The target is a class I SAM-dependent methyltransferase from Cyanophyceae.

Target sequence, possibly a single domain of the protein: MAKIIIHEVIKTVSTIAEIPQTQALSIYNADIDDAFYQVLHQRNLYICSTFSPEFKPGSEMRPRVFCQDLENLTFADETFDIVITEDIFEHVRNHQQGFKEVHRILKPGSYHIFTVPCNFDRETIVRVDTSGKEDIHLLPPEYHGDKIRGKILAYRTFGIDIFDLLKNIGFVTKIDFSNYLDRKNGIFDSYVFCSKKV

Starting minibinder sequence: MSEEELEELAEAEYEEFEEELEEAVAEGDEEAAFLLFLRFLARIRRINSSRVRRKYHKKGFKLMRKHNLDKYYRPPGN

A model of the two together, with the target as the first chain:
Amino acid sequence: MAKIIIHEVIKTVSTIAEIPQTQALSIYNADIDDAFYQVLHQRNLYICSTFSPEFKPGSEMRPRVFCQDLENLTFADETFDIVITEDIFEHVRNHQQGFKEVHRILKPGSYHIFTVPCNFDRETIVRVDTSGKEDIHLLPPEYHGDKIRGKILAYRTFGIDIFDLLKNIGFVTKIDFSNYLDRKNGIFDSYVFCSKKV
Amino acid sequence: MSEEELEELAEAEYEEFEEELEEAVAEGDEEAAFLLFLRFLARIRRINSSRVRRKYHKKGFKLMRKHNLDKYYRPPGN
């Protein structure tokens, strides 16, 4: 899957939100990514997280790297100017609760910048039914990731109905297509969601 | 499929999108128009030619801009 280009994230927020690039921002990334760190920590308050069963949620595993569960974030309300989740929400068991938590920790008028595997020619495909006592795989298990980070179960492939979900939570969502066309050898499959807390 | 056949497939998808978009615009339903555009892009994405995908992605953006519907997205190359 295509990765969000770090400079495009900053440019997207600066262009849409009209926030001067010289202004320090509070930024939370729900994944450990050294490239984001190198670019963002210079002028911003940048923190990131991963989930680990060995650590208590909210604990600082190392400087500015936290253990967090997106369904129950330990951050206070209205803390961040930007929340970044790159290919995370297809792996969140209760994704609606996860989006509500992102909404809660964002300052008013601030942005959730994210990607998910999606197909806008249909509604969301539920891959794992989590409504009952035991999880039921409705489709063959699909895992994402690599050898280094391990493989993570995908619960769904999002569809066009994601926009109604985001709206009902309290987002106004735009799509950034800057990664959609690569004039040489590019990847034409990254939709970047820019969801503004309203 | 040949590139020519792929282009014919994309043109058919574009014509269907154009027709549905014009109806949504006539009804003043900008949200429906945006969702129609996203569906069109999803269909074009499955075409196995980067040249055809690029051409029709640009055609679709051009049509949305013609109707002042670009407030929902940031187009490529900006």
């Amino acid at each position: 899957m295509a990765k969000i280009i770090i400079h495009e994230v900053i440019k997207t927020v600066s262009t849409i939100a009209e926030i001067p690039q010289t202004q320090a921002l509070s930024i939370y990334n729900a994944d450990i990514d050294d490239a984001f760190y190198q670019v963002l920590h210079q002028r911003n308050l940048y923190i990131c997280s991963t989930f680990s069963p060995e650590f208590k949620p909210g604990s600082e595993m190392r400087p500015r790297v936290f253990c967090q569960d997106l369904e129950n974030l330990t951050f206070a309300d209205e803390t961040f100017d930007i929340v970044i989740t790159e290919d995370i929400f297809e792996h969140v068991r209760n994704h609606q609760q996860g989006f509500k938590e992102v909404h809660r920790i964002l300052k008013p008028g601030s942005y959730h910048i994210f990607t998910v595997p999606c197909n806008f020619d249909r509604e969301t495909i539920v891959r794992v039914d989590t409504s009952g006592k035991e999880d039921i795989h409705l489709l063959p298990p699909e895992y994402h990731g690599d050898k280094i980070r391990g493989k993570i179960l995908a619960y769904r492939t999002f569809g066009i109905d994601i926009f109604d979900l985001l709206k009902n939570i309290g987002f106004v969502t735009k799509i950034d297509f800057s990664n959609y066309l690569d004039r040489k050898n590019g990847i034409f499959d990254s939709y970047v969601f820019c969801s503004k807390k309203v | 499929m040949s590139e020519e056949e792929l282009e014919e497939l994309a043109e058919a998808e574009y014509e269907e999108f154009e027709e549905e978009l014009e109806e949504a615009v006539a009804e003043g339903d900008e949200e429906a128009a945006f969702l129609l555009f996203l569906r069109f892009l999803a269909r074009i994405r499955r075409i196995n030619s980067s040249r055809v995908r690029r051409k029709y992605h640009k055609k679709g953006f051009k049509l949305m801009r013609k109707h002042n519907l670009d407030k929902y997205y940031r187009p490529p190359g900006n």

All structures and outcomes below are computational predictions, judged at the binding interface, and none has been measured.

## Mutant 1: Y73F

Binder Y73 lies in the C-terminal loop and only grazes target I175. With phenylalanine in its place, the design is predicted to bind more tightly than the starting sequence. F73 rests against target F177, and contacts also appear between binder H57 and target F188, binder R74 and target S178, and binder K71 and target K174, the last a backbone hydrogen bond. Removing the hydroxyl probably lets the ring settle into a nonpolar environment beside F177, seating the neighboring loop better. This mutant becomes the baseline.

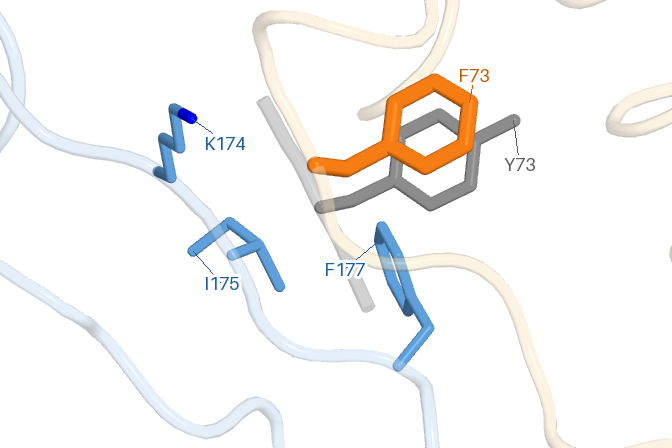
Y73F is shown with target K174, I175 and F177, with the old side chain in gray, the new one in orange and target residues in blue. Only one of the repeated predictions is pictured each time, with dashes for its possible hydrogen bonds; some don't hold up in repeat predictions, and the text doesn't count them.

## Mutant 2: A42L+R54Y

A42, in binder helix 2, touches target F120 and D121, while R54, in helix 3, has no persistent partner. The double mutant is predicted to bind more weakly than the baseline. L42 adds target N119 to its neighbors, and Y54 lies along target L181, D182, R183 and G186. However, binder F37 loses contact with target F177, binder R43 no longer rests on target D121, and binder K58 comes near the like-charged target R183. Leucine may crowd a space suited to alanine, but the two effects cannot be separated. Neither mutation is kept.

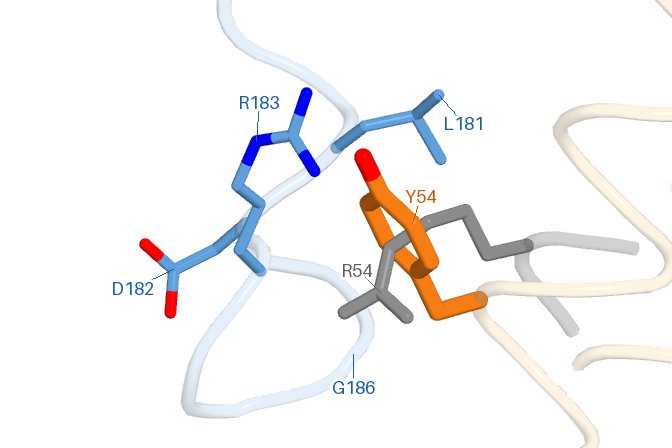
The R54Y mutation is shown with target L181, D182, R183 and G186.

## Mutant 3: F37M

In the baseline, F37 of binder helix 2 lies against target F177. Methionine here is predicted to make binding much weaker. M37 has no lasting contact with the target. Although both side chains are hydrophobic, a flexible chain probably cannot replace the broad, rigid ring, which may also brace nearby binder residues. F37 is retained.

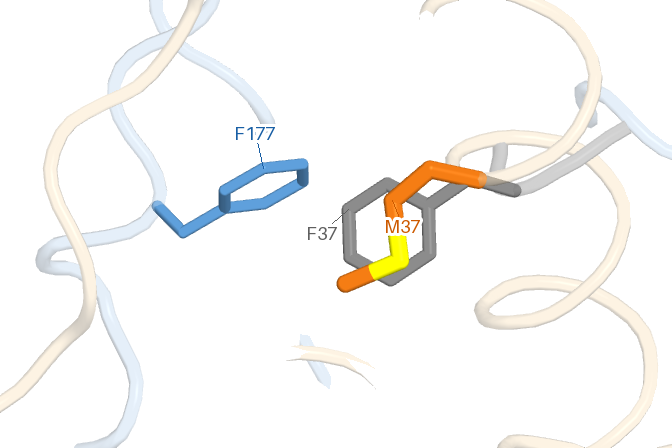
The F37M mutation is shown with target F177.

## Mutant 4: L35K+Y72F

L35, in binder helix 2, contacts I160 and F163 on a target helix, and binder loop residue Y72 forms a backbone hydrogen bond with target I175. Together, the mutations are predicted to tighten binding. K35 gives up F163 but still touches I160 and forms a salt bridge with target D164, while F72 preserves the backbone bond. Lysine plausibly suits this border between nonpolar and acidic surface, since its hydrocarbon stem can cover I160 while its amine reaches the carboxylate. The gain cannot be assigned to either mutation alone, and both join Y73F in the baseline.

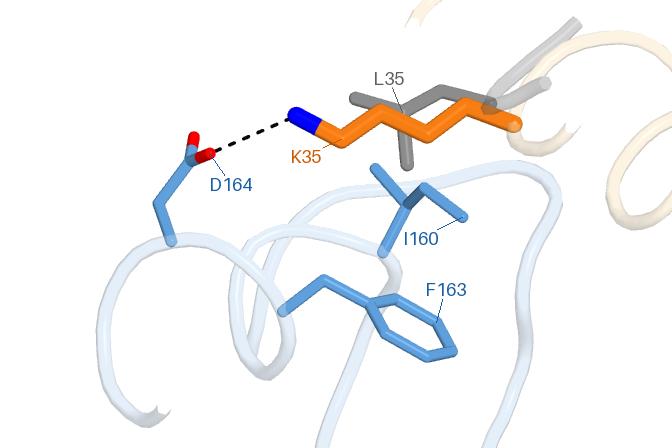
The L35K mutation is shown with target I160, F163 and D164.

## Mutant 5: R46K

Binder R46, in helix 2, leans on target D121 and forms a salt bridge with it, but also sits close to the positive target R122. The lysine mutant is predicted to bind about as tightly as the baseline. K46 keeps the salt bridge and loses both the packing and the close approach to R122. These changes may offset each other, or a positive charge may be all the position needs. The baseline keeps R46.

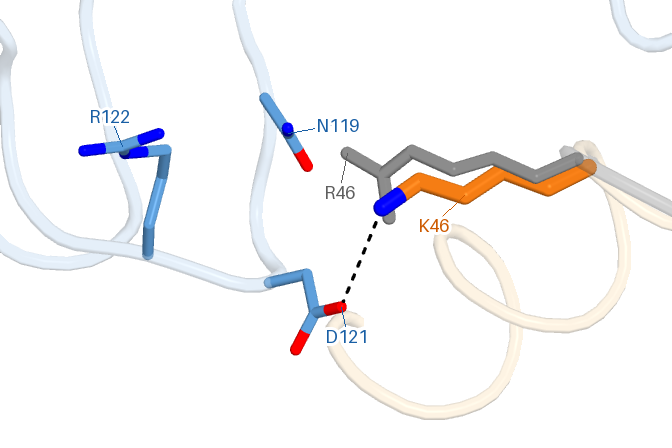
The R46K mutation is shown with target N119, D121 and R122.

## Mutant 6: R54F

Binder R54 makes only a glancing contact with target G186 in the current baseline. Phenylalanine leaves predicted binding essentially unchanged. F54 lies against target L181 and R183, while the contact between binder F37 and target F177 drops out. A gain at the rim may be balancing a loss nearer the center. The mild outcome also suggests that this F37 contact alone does not explain the large penalty for F37M. R54F is not carried forward.

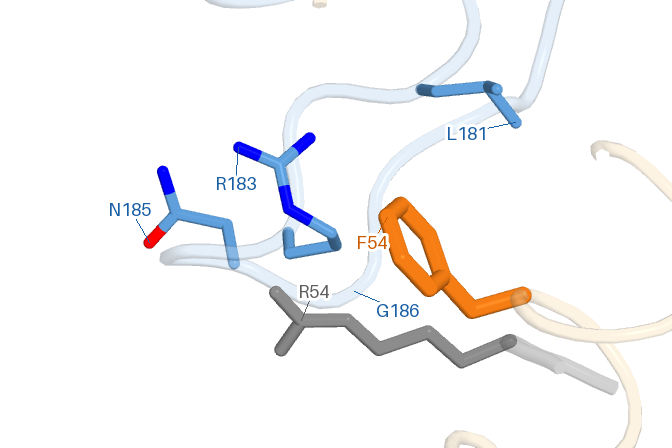
The R54F mutation is shown with target L181, R183, N185 and G186.

## Mutant 7: F73R

Binder loop residue F73 rests against target F177. With arginine here, the design is predicted to bind much more weakly. R73 forms a salt bridge with target D176 and a backbone hydrogen bond with F177, and binder F72 and P75 move against the F177 ring. Meanwhile, the backbone bonds from binder K71 and F72 to target K174 and I175 disappear, as does the salt bridge between binder R45 and target D189. The loop appears to rearrange without its nonpolar anchor, at a cost the new charge pair does not repay. F73 stays.

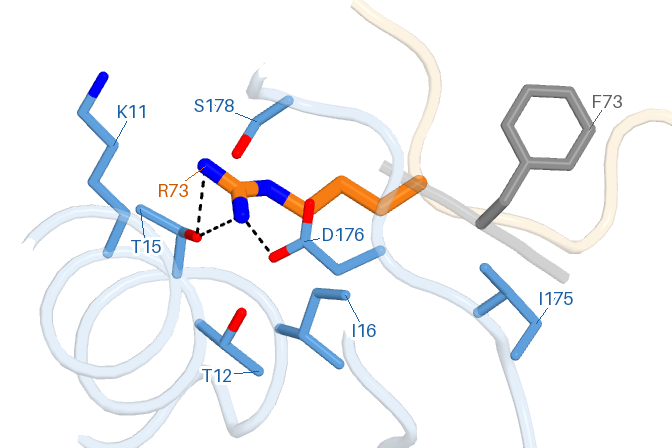
The F73R mutation is shown with target K11, T12, T15, I16, I175, D176 and S178.

## Mutant 8: L41F

L41, in binder helix 2, touches both F177 and F188 of the target. Much weaker binding is predicted for the phenylalanine mutant. F41 retains the contact with F177 but loses F188. A bulky, wholly nonpolar ring may fit poorly among these aromatic residues, although the contacts alone do not account for so large a drop. The mutation is discarded.

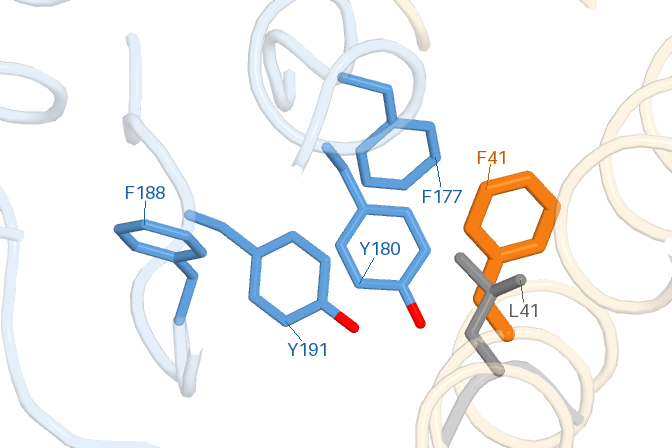
The L41F mutation is shown with target F177, Y180, F188 and Y191.

## Mutant 9: F34D

F34, in binder helix 2, covers target F163 and I175. The aspartate mutant is predicted to bind far more weakly. D34 forms a salt bridge with target K174, but the binder shifts on the target and its loop residues K71, F72 and R74 lose their backbone hydrogen bonds to target K174 and I175. A short, charged side chain is a poor cover for this hydrophobic patch, and its pairing with K174 probably comes at the expense of the loop's alignment. The baseline retains F34.

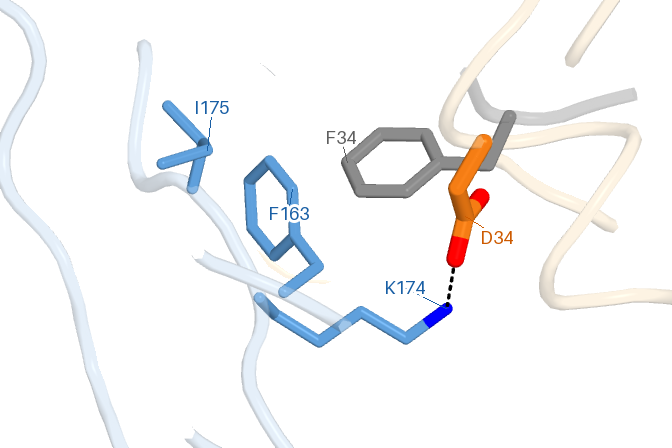
The F34D mutation is shown with target F163, K174 and I175.

## Mutant 10: R54M

This mutation returns to binder R54, which just brushes target G186. Predicted binding is about the same as for the baseline. M54 extends over target L181, R183 and G186, yet, as with phenylalanine, the added contact brings no clear benefit, perhaps because this loop surface is exposed to solvent. The tolerance of position 54 casts some suspicion on A42L in mutant 2, though neither of those mutations was tested alone. R54 remains.

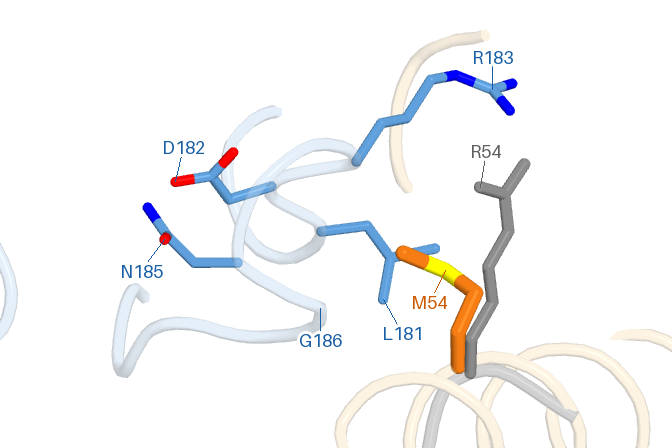
The R54M mutation is shown with target L181, D182, R183, N185 and G186.

## Mutant 11: L38K

Binder L38 projects from helix 2 into a cluster formed by target F120, I160 and F163. Lysine at this position is predicted to weaken binding greatly. The mutant cannot be placed reliably on the target, so its contacts are unknown. A likely cause is the cost of burying a charge among hydrophobic residues, whereas K35, one helical turn away, can reach an acidic partner. L38 is kept.

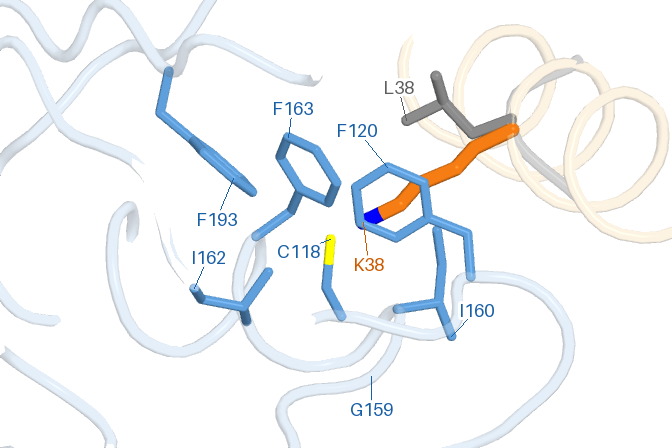
The L38K mutant, overlaid on the baseline's pose, is shown with target C118, F120, G159, I160, I162, F163 and F193.

## Mutant 12: L38I

Here the same binder leucine, lodged against target F120, I160 and F163, is exchanged for its isomer. The mutant is predicted to bind much more weakly than the baseline. I38 still touches F120 and I160 but trades F163 for target F177. Isoleucine branches closer to the backbone, which may keep it from filling the pocket and is less favorable in a helix. The site thus seems to require the right shape as well as hydrophobicity, and L38 again stays.

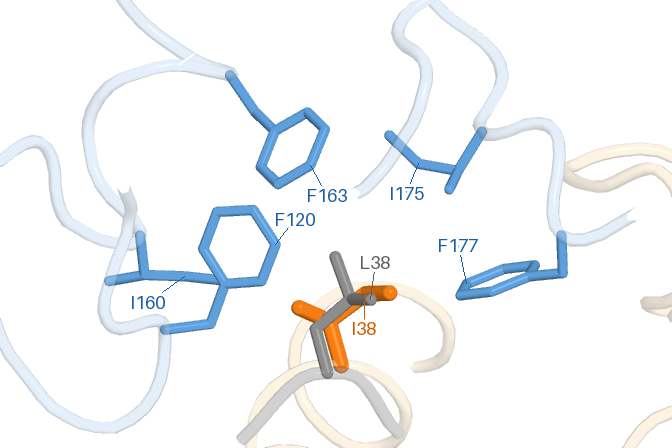
The L38I mutation is shown with target F120, I160, F163, I175 and F177.

## Mutant 13: R53H+R74F

R53, in binder helix 3, touches target I187. Binder loop residue R74 forms salt bridges with target E8 and D176, lies against D176 and S178, and makes backbone hydrogen bonds with I175 and F177. The combination has no appreciable effect on predicted binding. H53 hydrogen-bonds to the backbone of target G186, while F74 preserves the backbone pairing and spreads over target T15, I16, K174 and D176. New packing may compensate for the lost salt bridges, although opposing effects of the two mutations cannot be excluded. Neither is adopted.

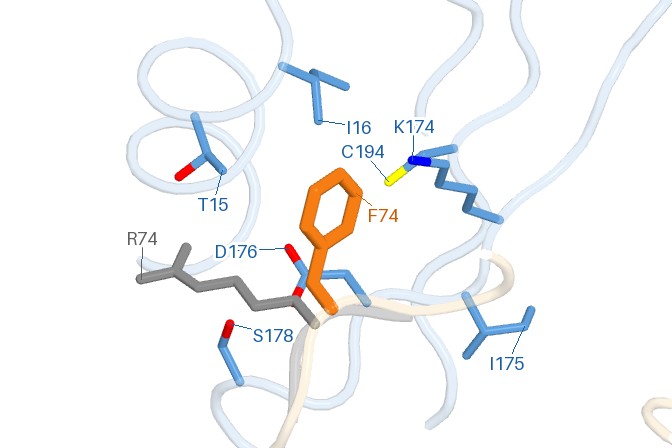
The R74F mutation is shown with target T15, I16, K174, I175, D176, S178 and C194.

## Mutant 14: R74S

Binder R74, with its salt bridges to target E8 and D176 and backbone bonds to I175 and F177, is now mutated alone. The serine mutant is predicted to bind more weakly. S74 touches target C194 and keeps the bond to I175, but the salt bridges and the bond to F177 are gone. Binder P76 also leaves target F177, while binder F61 gains a contact with target Y180. Serine is probably too small to hold this end of the loop against the target. The baseline is unchanged.

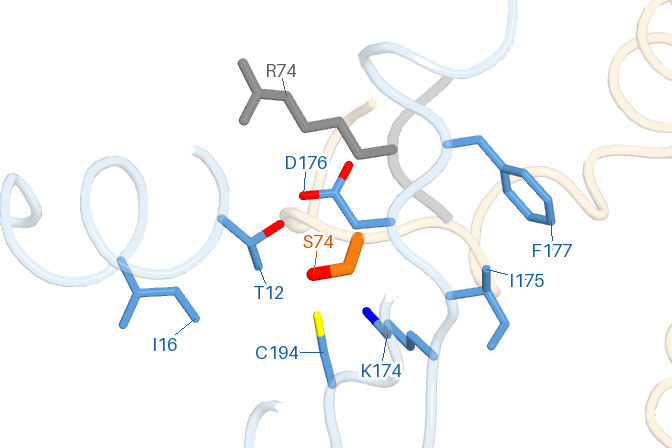
The R74S mutation is shown with target T12, I16, K174, I175, D176, F177 and C194.

## Mutant 15: F61W

F61, in binder helix 3, is one of the side chains surrounding target F177. Tryptophan is predicted to make binding far weaker. W61 still touches F177, but binder F37 and P76 no longer do, and binder K71 loses its backbone hydrogen bond to target K174. Binder E31 also approaches the like-charged target D164. The larger ring probably disturbs a closely fitted group of residues, so that keeping its own contact costs those of its neighbors. F61 is retained.

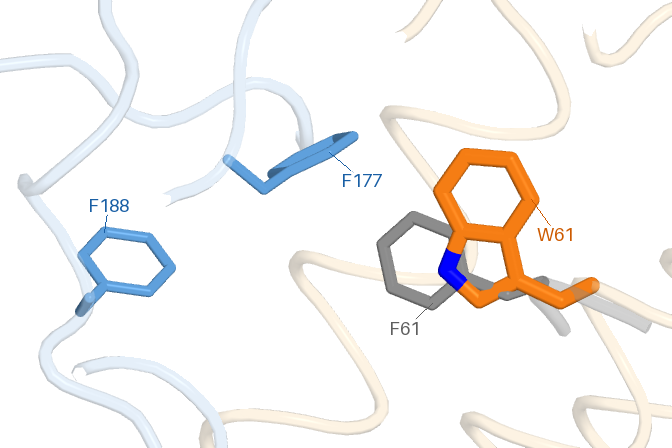
The F61W mutation is shown with target F177 and F188.

## Mutant 16: R74Y

Tyrosine replaces binder R74, the partner of target E8 and D176 and a backbone link to I175 and F177. The mutant and the baseline are predicted to bind similarly. Y74 maintains the backbone pairing and lies against target K174, D176 and C194. Taken with the phenylalanine and serine mutants, this suggests that the position needs a large side chain that supports the backbone pairing, and that positive charge is dispensable. R74 stays in the baseline.

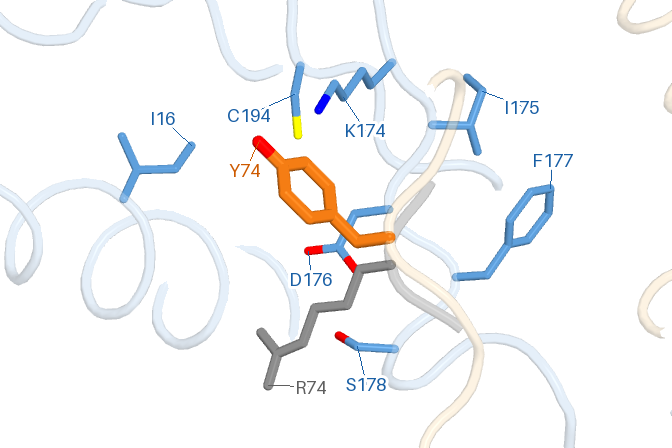
The R74Y mutation is shown with target I16, K174, I175, D176, F177, S178 and C194.

## Mutant 17: F61M+P75I

Binder F61 contacts target F177, and binder loop residue P75 lies just within reach of target F177 and S178. Weaker binding is predicted for this pair of mutations. Neither M61 nor I75 holds a consistent contact with the target. Binder R74 loses its backbone hydrogen bond to F177, although binder P76 gains a contact with S178. Removing the aromatic ring and loosening the proline-stiffened loop could each contribute, and the result does not distinguish them. Both mutations are dropped.

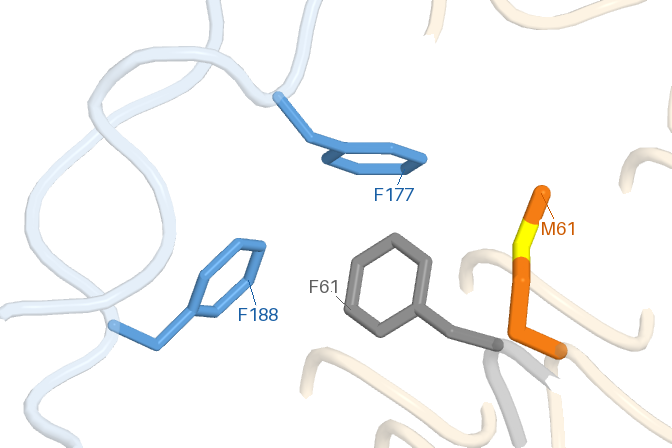
The F61M mutation is shown with target F177 and F188.

## Mutant 18: L41H

Binder L41, which sits against target F177 and F188, is replaced by histidine. This mutant is predicted to bind more tightly than the baseline. H41 keeps F177, exchanges F188 for target Y180 and Y191, and forms a hydrogen bond with Y191. Elsewhere, binder L38 reaches target I175, binder R45 lies against Y191, and binder R53 forms a salt bridge with target D182. The contrast with L41F suggests that the site favors a compact ring with a polar atom, which can both fit among the aromatic residues and hydrogen-bond to a tyrosine. L41H is carried forward.

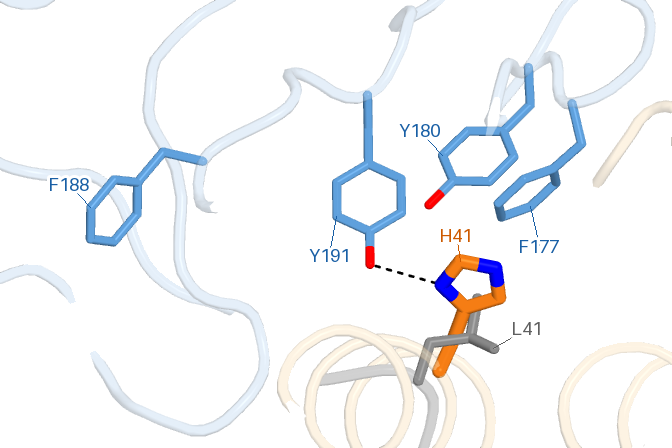
The L41H mutation is shown with target F177, Y180, F188 and Y191.

## Final design

The best design is mutant 18, which carries L35K+L41H+Y72F+Y73F relative to the starting sequence. It is predicted to bind much more tightly than the start, and its interface is modelled with confidence.

Final sequence: MSEEELEELAEAEYEEFEEELEEAVAEGDEEAAFKLFLRFHARIRRINSSRVRRKYHKKGFKLMRKHNLDKFFRPPGN

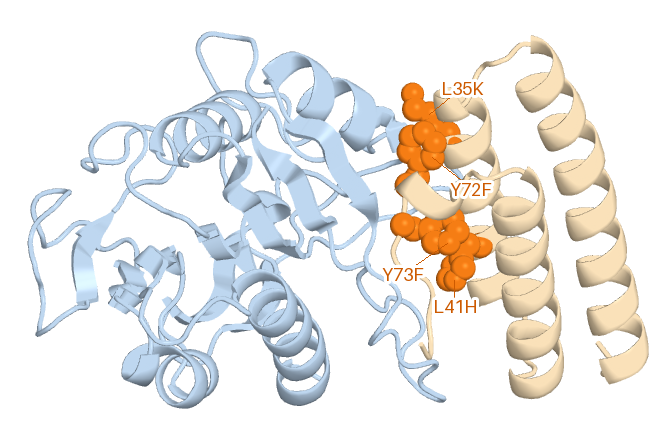
The final complex is shown with the target in pale blue, the binder in pale orange and the side chains that differ from the start as orange spheres.

## What the target favors

The predictions favor closely fitted hydrophobic side chains at two sites. The patch formed by target F120, I160, F163 and I175 takes phenylalanine at binder position 34 and leucine at 38, with a small alanine alongside at 42. Target F177 is enclosed by binder phenylalanines 37, 61 and 73, together with P76. Next to it, histidine is favored at binder position 41, where it can hydrogen-bond to target Y191.

The binder's C-terminal loop should keep its backbone pairing, through residues 71, 72 and 74, with target K174, I175 and F177. This is best supported by a large side chain at 74, either arginine or an aromatic residue. Charges are favored around the edge, where binder E31 meets target K167, K35 meets D164, R43 and R46 meet D121, and R53 meets D182. Lysine serves about as well at binder position 46, and added nonpolar contact at 54 brings little.

The predictions argue against charged residues at binder positions 34, 38 and 73, even where a new salt bridge forms, and against shrinking 74 to serine. They also disfavor the seemingly conservative F37M, L38I, L41F and F61W, which suggests that shape matters as much as hydrophobicity at the center of this interface.